Q: The target is the probable transcriptional regulatory protein CFF8240_0424 from Campylobacter fetus subsp. fetus.

Target sequence: MGRAFEYRRASKEARWDKMSKLFPKLSKAITVAAKEGGIDPDMNPKLRTAIATAKAQNMPKDNIDAAIKRANGKDSSDIKTIFYDGKAAHGVQIIVETATDNPTRTVANVKSIFSKNGGEMLPSGSLNFMFSRKAIFEVVKPSGDIEELELELIDAGLTDIEENDGTLTIYGDYTSFGTLSEGIEKMGLEVKKGSLQFIPNSTVNLDESAIGELERLLDKLEDDDDVQAVYTNIE

Starting minibinder: DAARSALIRARYRRISGYYRHLIETTNSPEERARHMQRYLGLARYVSEQLGEDVYSAALAFVLEVERRLQ

The predicted pose of the binder on its target:
């Protein structure tokens, strides 16, 4: 599991911030997590992690609290996570993660973005065996031996670890999200981000020209208000 | 103590399996080399903690994969 899945992160986050989309997307992630596992963060590892991610992006406490309240409110929308599969040039495969209260609007928008920007939406489930869903936590690198951390966390579901510029990225199977989150907290590690992501089982290598051909499609998908994340097999 | 050593040994066996799988299945030479370096570092650490040589077996595995790919 390499850095390829993060190559667009800095550009995406800067674009979302400039477009005032960052906090709304973080808010949706919190609300979905709270609807799925309850509004008490102490009892809901996905909610704790969504809150930690939002705090790391300087989301104000009042916005975080409001997002949690929306999950339990009388007038709360029926927001849910839906995935769409697609393809583009050069053997590129794409999974689009959405959080939406209107699946009919979302599928129409995603399909339109694909068709207008050099891609094609695929039937649901087409990419099920091309990606693996993983729990991924980014933490501040602690002092001391990383090997001790690896050994402690294997019982919590750790399958791989990477070190990058003062951070550690900790991987596990998606079914281990809760136990891995709890293990990381027990060790006192500072979580910068935690998520469930699709990691490609095989990758394609693209030159700069081929990547450039895909930029508009990927930007448009990422910037849709219902889209939470876009995953590709680009290395 | 014996209980701590047994725990470290069991944990190492599991994570060694994950690293061997990653090394066998990673297509990128750069990423495979990273997995190999991490695996050898872990094996060295565990050898020191247990006073047992698990490093030699890990090194033999890495060298065999490298030979097979050359």
């Amino acid at each position: 599991m390499g850095r390829a899945f993060e190559y667009r992160r800095a550009s995406k986050e800067a674009r979302w911030d400039k477009m005032s989309k960052l906090f709304p997307k973080l808010s949706k992630a919190i609300t979905v997590a709270a609807k799925e596992g309850g509004i008490d963060p102490d009892m809901n590892p996905k909610l704790r992690t969504a809150i930690a991610t939002a705090k790391a992006q300087n989301m104000p406490k009042d916005n975080i609290d409001a997002a949690i309240k929306r999950a339990n409110g009388k007038d709360s929308s029926d927001i849910k996570t839906i995935f769409y599969d697609g393809k583009a040039a050069h053997g590129v495969q794409i999974i689009v993660e959405t959080a939406t209260d209107n699946p009919t609007r979302t599928v129409a928008n995603v399909k339109s973005i694909f068709s207008k920007n050099g891609g094609e939406m695929l039937p649901s489930g087409s990419l099920n065996f091309m990606f693996s869903r993983k729990a991924i936590f980014e933490v501040v690198k602690p002092s001391g031996d990383i090997e001790e951390l690896e050994l402690e966390l294997i019982d919590a579901g750790l399958t791989d670890i990477e070190e990058n510029d003062g951070t550690l990225t900790i991987y596990g199977d998606y079914t281990s999200f809760g136990t891995l989150s709890e293990g990381i907290e027990k060790m006192g590690l500072e979580v910068k981000k935690g998520s469930l992501q699709f990691i490609p089982n095989s990758t394609v290598n693209l030159d700069e020209s081929a990547i450039g051909e895909l930029e508009r499609l990927l930007d448009k998908l990422e910037d849709d208000d219902d889209v939470q994340a876009v995953y590709t097999n680009i290395e | 103590d014996a209980a701590r050593s047994a725990l470290i040994r069991a944990r190492y066996r599991r994570i060694s399996g994950y690293y061997r799988h990653l090394i066998e299945t990673t297509n990128s030479p750069e990423e495979r080399a990273r997995h190999m370096q991490r695996y050898l570092g872990l094996a060295r650490y565990v050898s020191e903690q247990l006073g047992e040589d698990v490093y030699s077996a890990a090194l033999a595995f890495v060298l065999e994969v490298e030979r097979r790919l050359q």

A: All structures and outcomes here are computed predictions, and none has been verified by measurement.

Q: What happens to affinity when Y19->F and S28->D are introduced into the binder?

A: Predicted affinity falls, so the starting design remains the incumbent. Y19, in helix 1, hydrogen-bonds to target E150, while loop residue S28 has no steady partner. The variant cannot be placed reliably, but losing the hydroxyl or bringing another acid to an acidic site could each hurt.

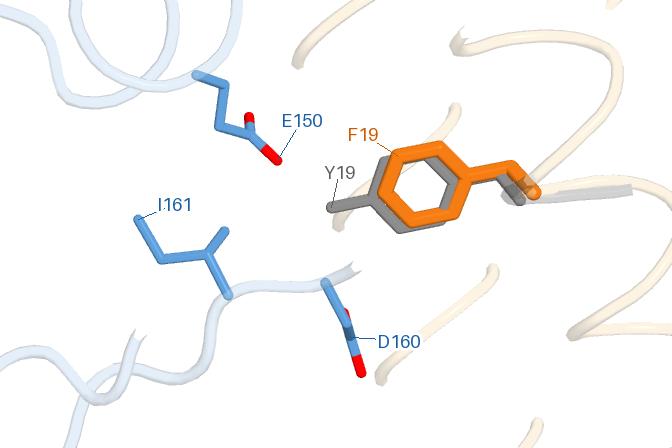
Y19->F overlaid on the earlier pose, with the old side chain gray, the new one orange and target E150, D160 and I161 blue. Dashes in these pictures mark polar contacts in a single prediction; the text goes by what most predictions agree on, which may be fewer bonds.

Q: What's the likely effect of R14->Y with R34->W?

A: Likely a large loss in binding. R14 in helix 1 forms a salt bridge with target D155, and R34 in helix 2 pairs with target D160 and E162. No dependable pose emerges, though neutral aromatic rings cannot replace those charge pairs.

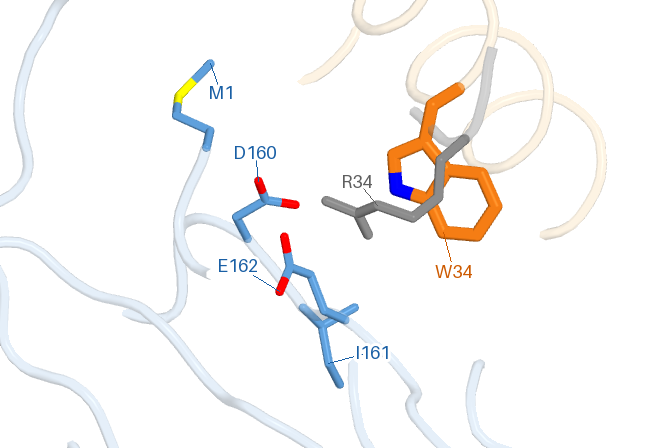
R34->W beside target D160, I161 and E162.

Q: In what direction, if any, would R14->H alone move binding?

A: It is predicted to stay about level, and the incumbent stands. Histidine gives up the bridge to target D155 but still rests against target I154, suggesting that this bridge is dispensable.

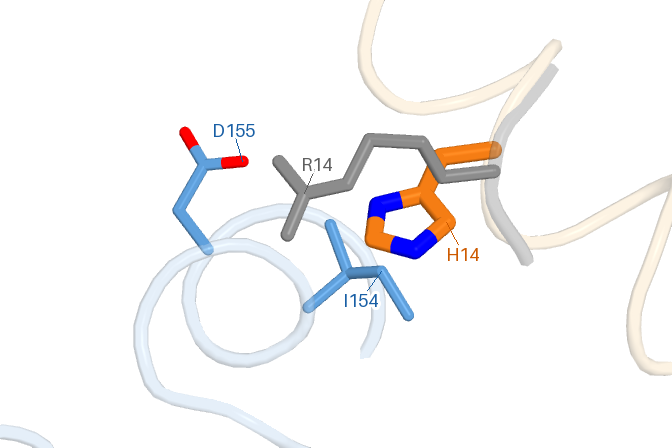
R14->H beside target I154 and D155.

Q: How is the favourability of binding affected by L7->K, R14->E, R34->K and L42->I?

A: It goes down in the prediction, with no trustworthy pose. In the incumbent, helix 1's L7 grazes target D155, and helix 2's L42 lies against target E147 and L151. Glutamate at 14 may repel target D155, but the reshaped side chains at 34 and 42 could also contribute.

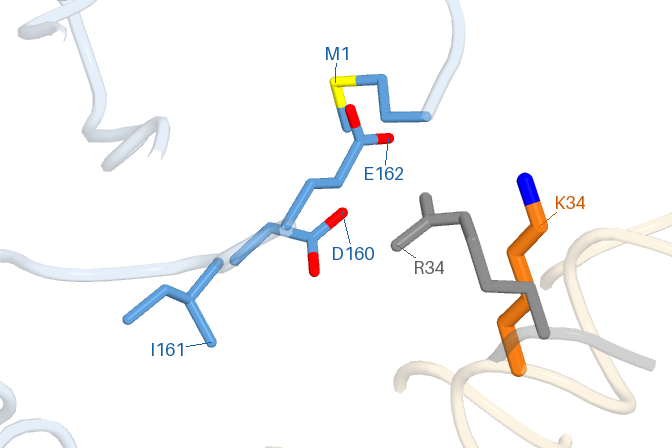
R34->K beside target D160, I161 and E162.

Q: Is the variant with R14->E, Y18->F, Y19->L and R34->A going to bind worse?

A: Yes, it is expected to bind far worse. It removes both arginines' salt bridges and Y19's hydrogen bond, and alters Y18, which meets target I154 and T159 from helix 1. Weaker pairing with the target's acids is plausible, though the variant's placement is uncertain.

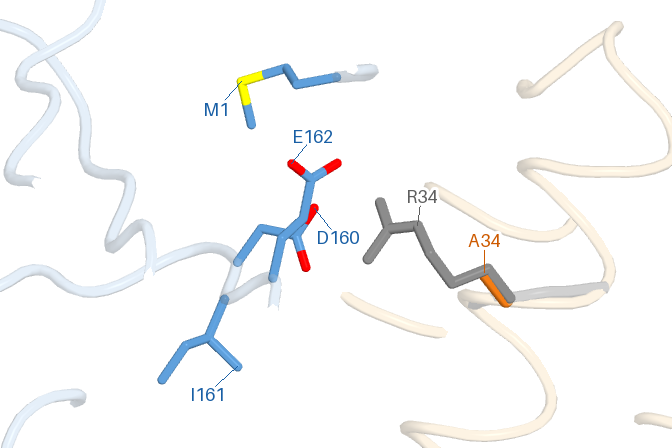
R34->A overlaid on the earlier pose, beside target D160, I161 and E162.

Q: For L42->Y, what is the direction of any change in binding?

A: Sharply downward, by prediction. Leucine fits against target E147 and L151, and tyrosine may be too bulky for that space. Without a reliable pose, crowding remains an inference.

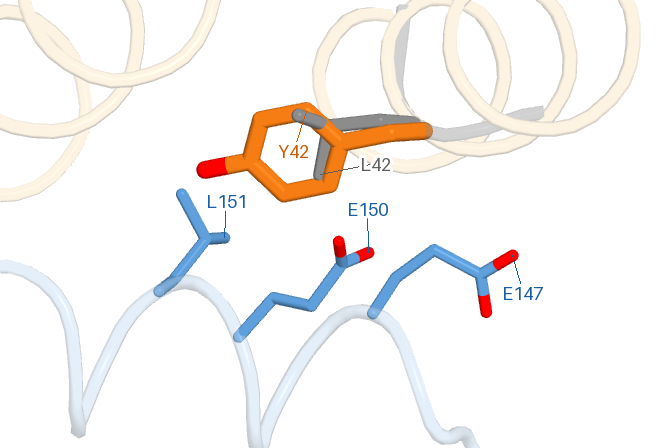
L42->Y overlaid on the earlier pose, beside target E147, E150 and L151.

Q: What happens to affinity with Y45->R?

A: Computed affinity falls steeply. This helix 2 tyrosine lies across target D145, E147, E148 and L151. Arginine might seem suited to those acids, yet the variant finds no convincing placement. The ring's broad packing surface probably matters more here than charge.

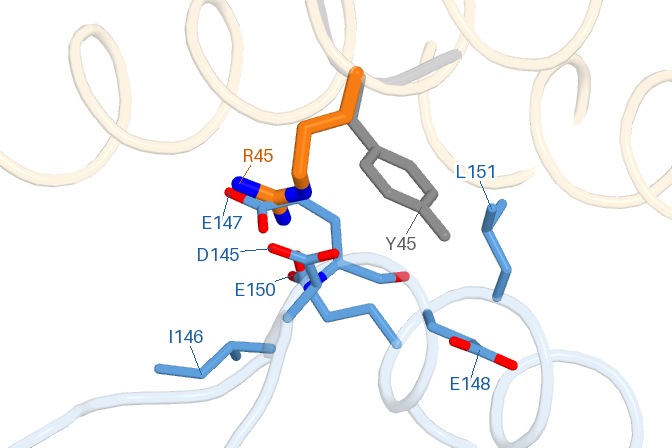
Y45->R overlaid on the earlier pose, beside target D145, E147, E148 and L151.

Q: What's the likely effect of E31->R?

A: Likely a large gain in binding, and this variant becomes the incumbent. E31, in helix 2, sits close to the like charge of target E162. Arginine instead touches target E235 and forms a salt bridge with it. Trading repulsion for attraction apparently outweighs binder R34 losing its bridge to target D160 and its packing against E162.

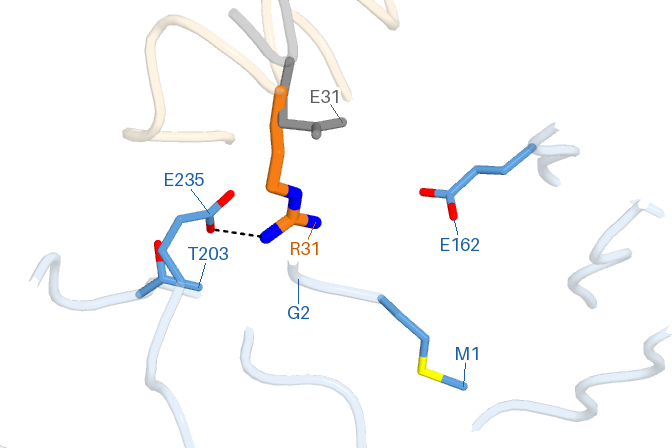
E31->R beside target E162, T203 and E235.

Q: In what direction would L7->I, P at 11 (R11->P), Y12->R and R14->K, all in helix 1, move binding?

A: Far downward in the model, with no clear pose. L7 and Y12 only brush the target, and lysine keeps R14's charge. R11, however, hydrogen-bonds to the backbone of target L151 and bridges to E152 and D155. Proline can do neither and disrupts helices, making it the main suspect, although this step does not isolate it.

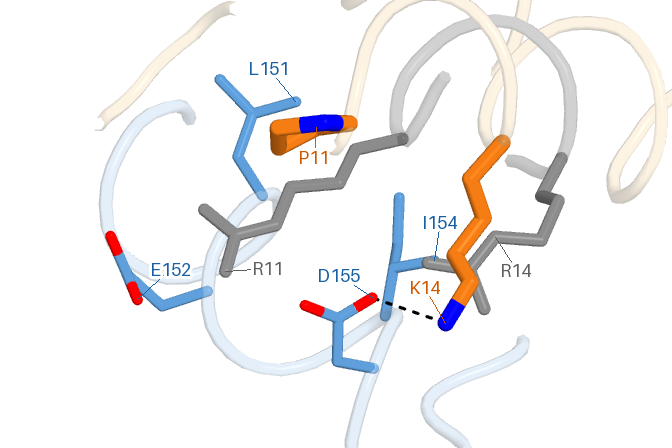
R11->P and R14->K beside target L151, E152, I154 and D155.

Q: How is the favourability of binding affected by R34->L?

A: It is predicted to go down. In this incumbent, R34 has no steady target contact, and leucine gains none, so the contacts don't explain the result. Positive charge near an acidic surface may help at longer range.

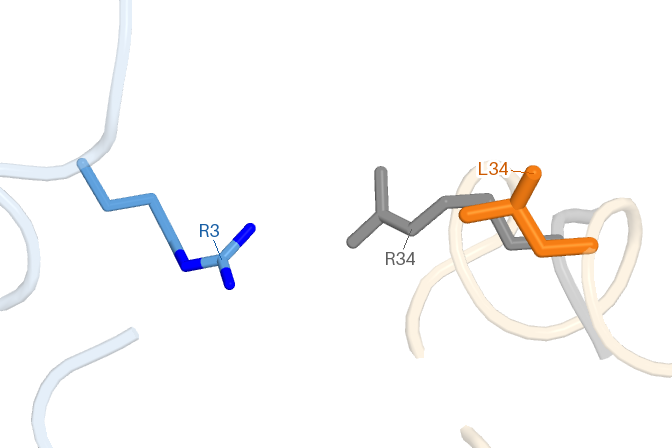
R34->L with target R3.

Q: Is the I15->F variant going to bind worse?

A: Yes, far worse by prediction. I15, in helix 1, sits against target E150 and I154. Phenylalanine also reaches target L151 and L158, and binder R34 regains packing against target E162. But binder R11 and L22 lose their packing against target D155 and D160, respectively. The larger ring may push its helix out of position.

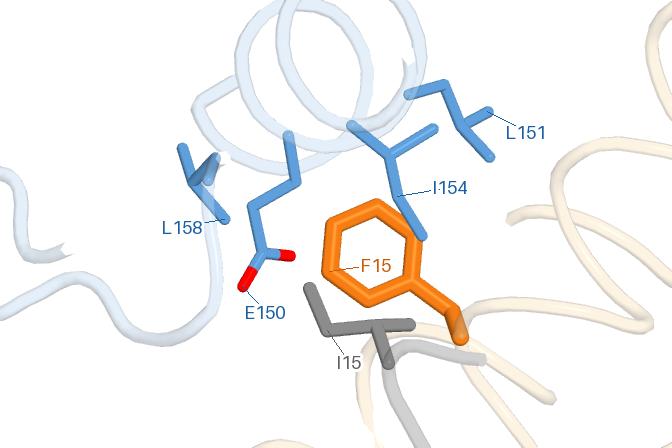
I15->F beside target E150, L151, I154 and L158.

Q: For N27->T with E30->A, which way does binding go?

A: Downward: modelled binding deteriorates. Loop residue N27 hydrogen-bonds to both backbone and side chain of target T203, which threonine merely skims. Alanine also removes the salt bridge between helix 2's E30 and target R3. Either loss could be responsible.

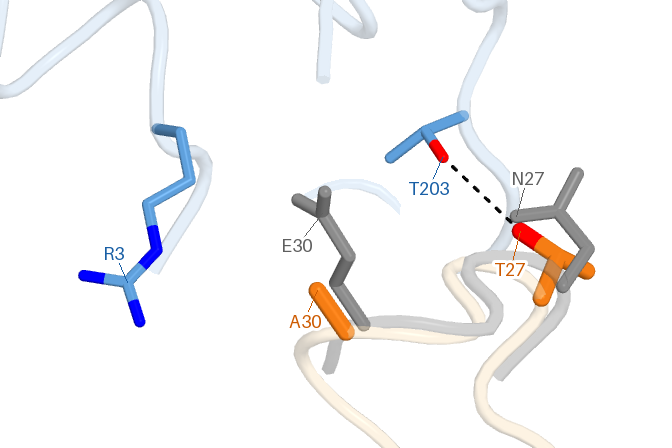
N27->T and E30->A beside target R3 and T203.

Q: What happens to affinity with N27->E and Y45->V?

A: Predicted affinity falls a long way. Glutamate loses the hydrogen bonds to target T203, and valine retains only target E147 from the patch that tyrosine covers. Binder R11 also loses its bond to the backbone of target L151. The damage may be shared among these sites.

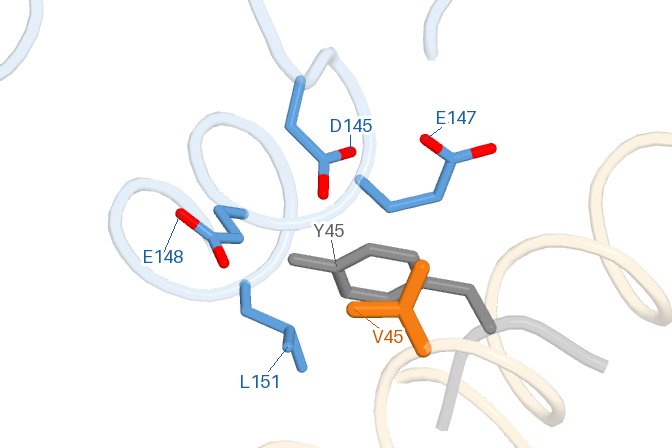
Y45->V beside target D145, E147, E148 and L151.

Q: What's the likely effect of R14->I with G41->K?

A: Likely a gain in binding, and both join E31->R in the incumbent. Isoleucine keeps contact with target I154 while dropping the D155 bridge, as histidine does. In helix 2, G41 hardly reaches target E147, whereas lysine lies against it and forms a salt bridge. Binder L42 gains contact with target E150, though R11 loses packing against target D155. The new bridge or a steadier helix without glycine could help, but neither change is tested alone.

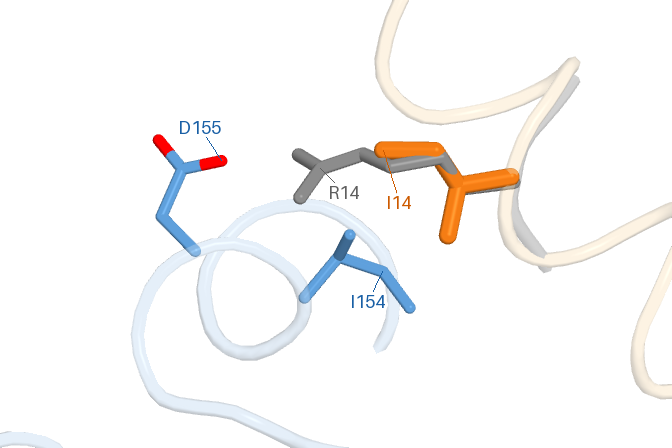
R14->I beside target I154 and D155.

Q: In what direction would Y12->I with L42->R move binding?

A: Steeply downward in the prediction, leaving the pose unresolved. Y12 only grazes target L151, while L42 nestles against target E147, E150 and L151. Together with the tyrosine result at 42, this suggests that the position needs a compact hydrophobic side chain despite the nearby acids.

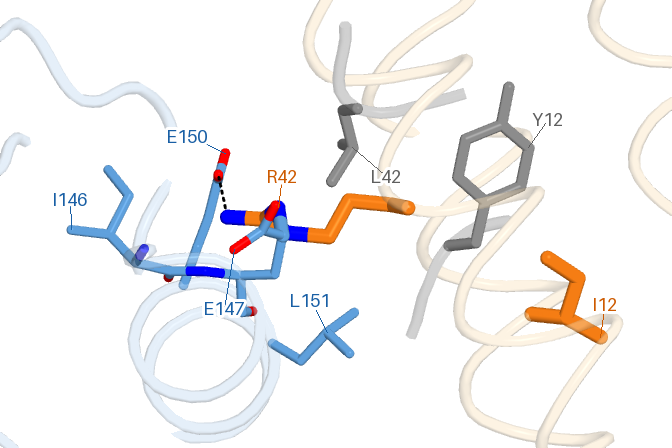
L42->R and Y12->I beside target I146, E147, E150 and L151.

Q: How is the favourability of binding affected by Y45->I?

A: It is computed to go down greatly. Isoleucine touches only target D145, giving up E147, E148 and L151. Binder K41 gains a bridge to target D145, but binder L22 and L42 lose some packing. Like valine, isoleucine seems too short to stand in for the ring.

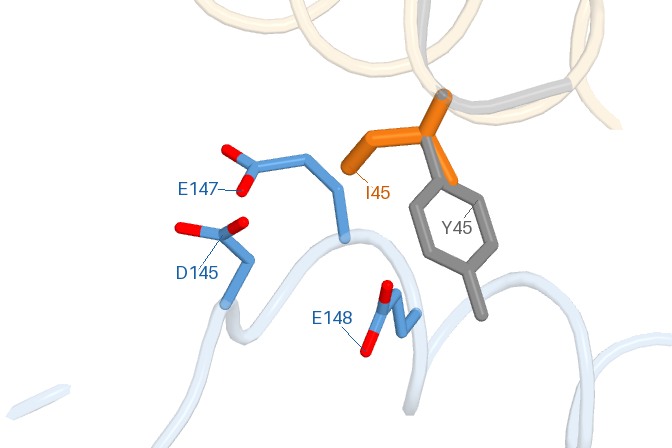
Y45->I, with the old binder overlaid on the new pose, beside target D145, E147 and E148.

Q: Is the variant with S5->K, I15->A, Y18->N and E30->R going to bind worse?

A: No, it is expected to bind better, and all four changes enter the incumbent. N18 gives up tyrosine's contact with target I154, keeps T159 and hydrogen-bonds to the backbone of L158. A15 keeps target I154 but leaves E150. E30 has no steady partner going into this step, whereas R30 bridges to target E235, despite lying against the like-charged target R3. Position 5, in helix 1, makes no steady contact either way.

Elsewhere, binder R11 packs more fully and R34 regains its bridge to target D160, while binder K41 and V46 lose target E147 and L151, respectively. Smaller side chains may let helix 1 settle, and added positive charge may help, but no single change can take the credit.

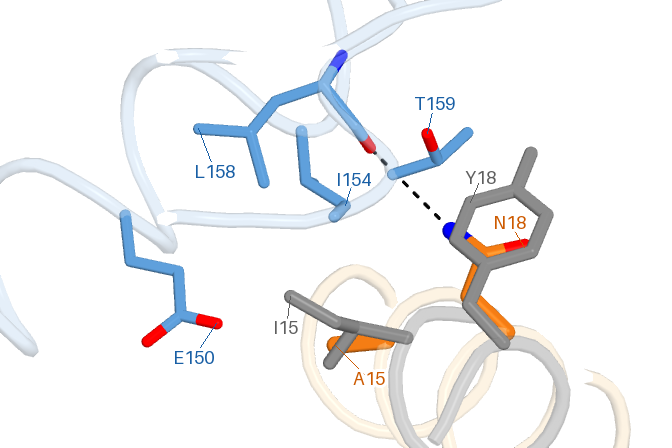
Y18->N and I15->A beside target E150, I154, L158 and T159.

Q: For L22->D, S28->R, Y45->H and V46->I, which way does binding go?

A: Downward in the model, so the incumbent stays. In helix 1, D22 replaces packing against target D160 with a like charge. H45 hydrogen-bonds to target E148 but loses D145 and L151, while its neighbour I46 makes firmer contact with that leucine. R28 turns serine's hydrogen bond to target E235 into a salt bridge, as binder R30 loses its own. Binder R31 gains bridges to target D160 and E162, and binder H35 a hydrogen bond to D160, but R11 loses its bond to the target backbone. Repulsion and the smaller ring may outweigh the additions.

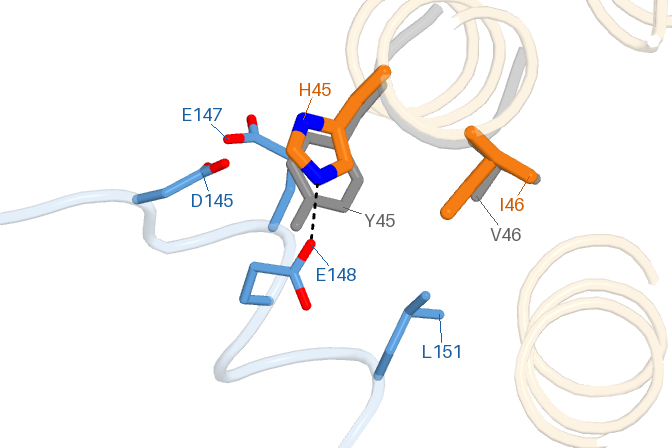
Y45->H and V46->I beside target D145, E147, E148 and L151.

Q: Which design ranks best overall?

A: The one carrying S5->K, R14->I, I15->A, Y18->N, E30->R, E31->R and G41->K. It is predicted to bind far better than the start, with a confidently modelled interface.

Its sequence: DAARKALIRARYRIASGNYRHLIETTNSPRRRARHMQRYLKLARYVSEQLGEDVYSAALAFVLEVERRLQ

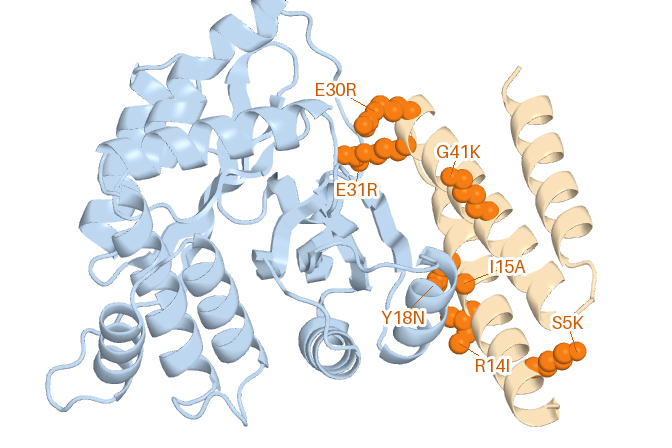
The final complex, with the target pale blue, the binder pale orange and side chains that differ from the start as orange spheres.

Q: What does this target want from a binder?

A: The predictions favor a close fit around target L151 and I154, surrounded by partners for the target's acids. In binder helix 1, that means R11 for target E152, D155 and the L151 backbone, and Y19 for target E150. Position 14 can do without charge while it touches target I154, and a small residue at 15 works alongside a hydrogen-bonding N18. In helix 2, they favor leucine at 42 and tyrosine at 45, with R38 facing target E147 and E150, and R34 facing D160. Arginine at 31 gives the clearest single gain, although in the best design it is binder R30 and S28 that engage target E235.

They disfavor acids near target D160 and E162, bulky residues at binder positions 15 and 42, and probably proline at 11. Positive charge tends to help around the edges, but it does not appear to replace the packing at 42 or 45.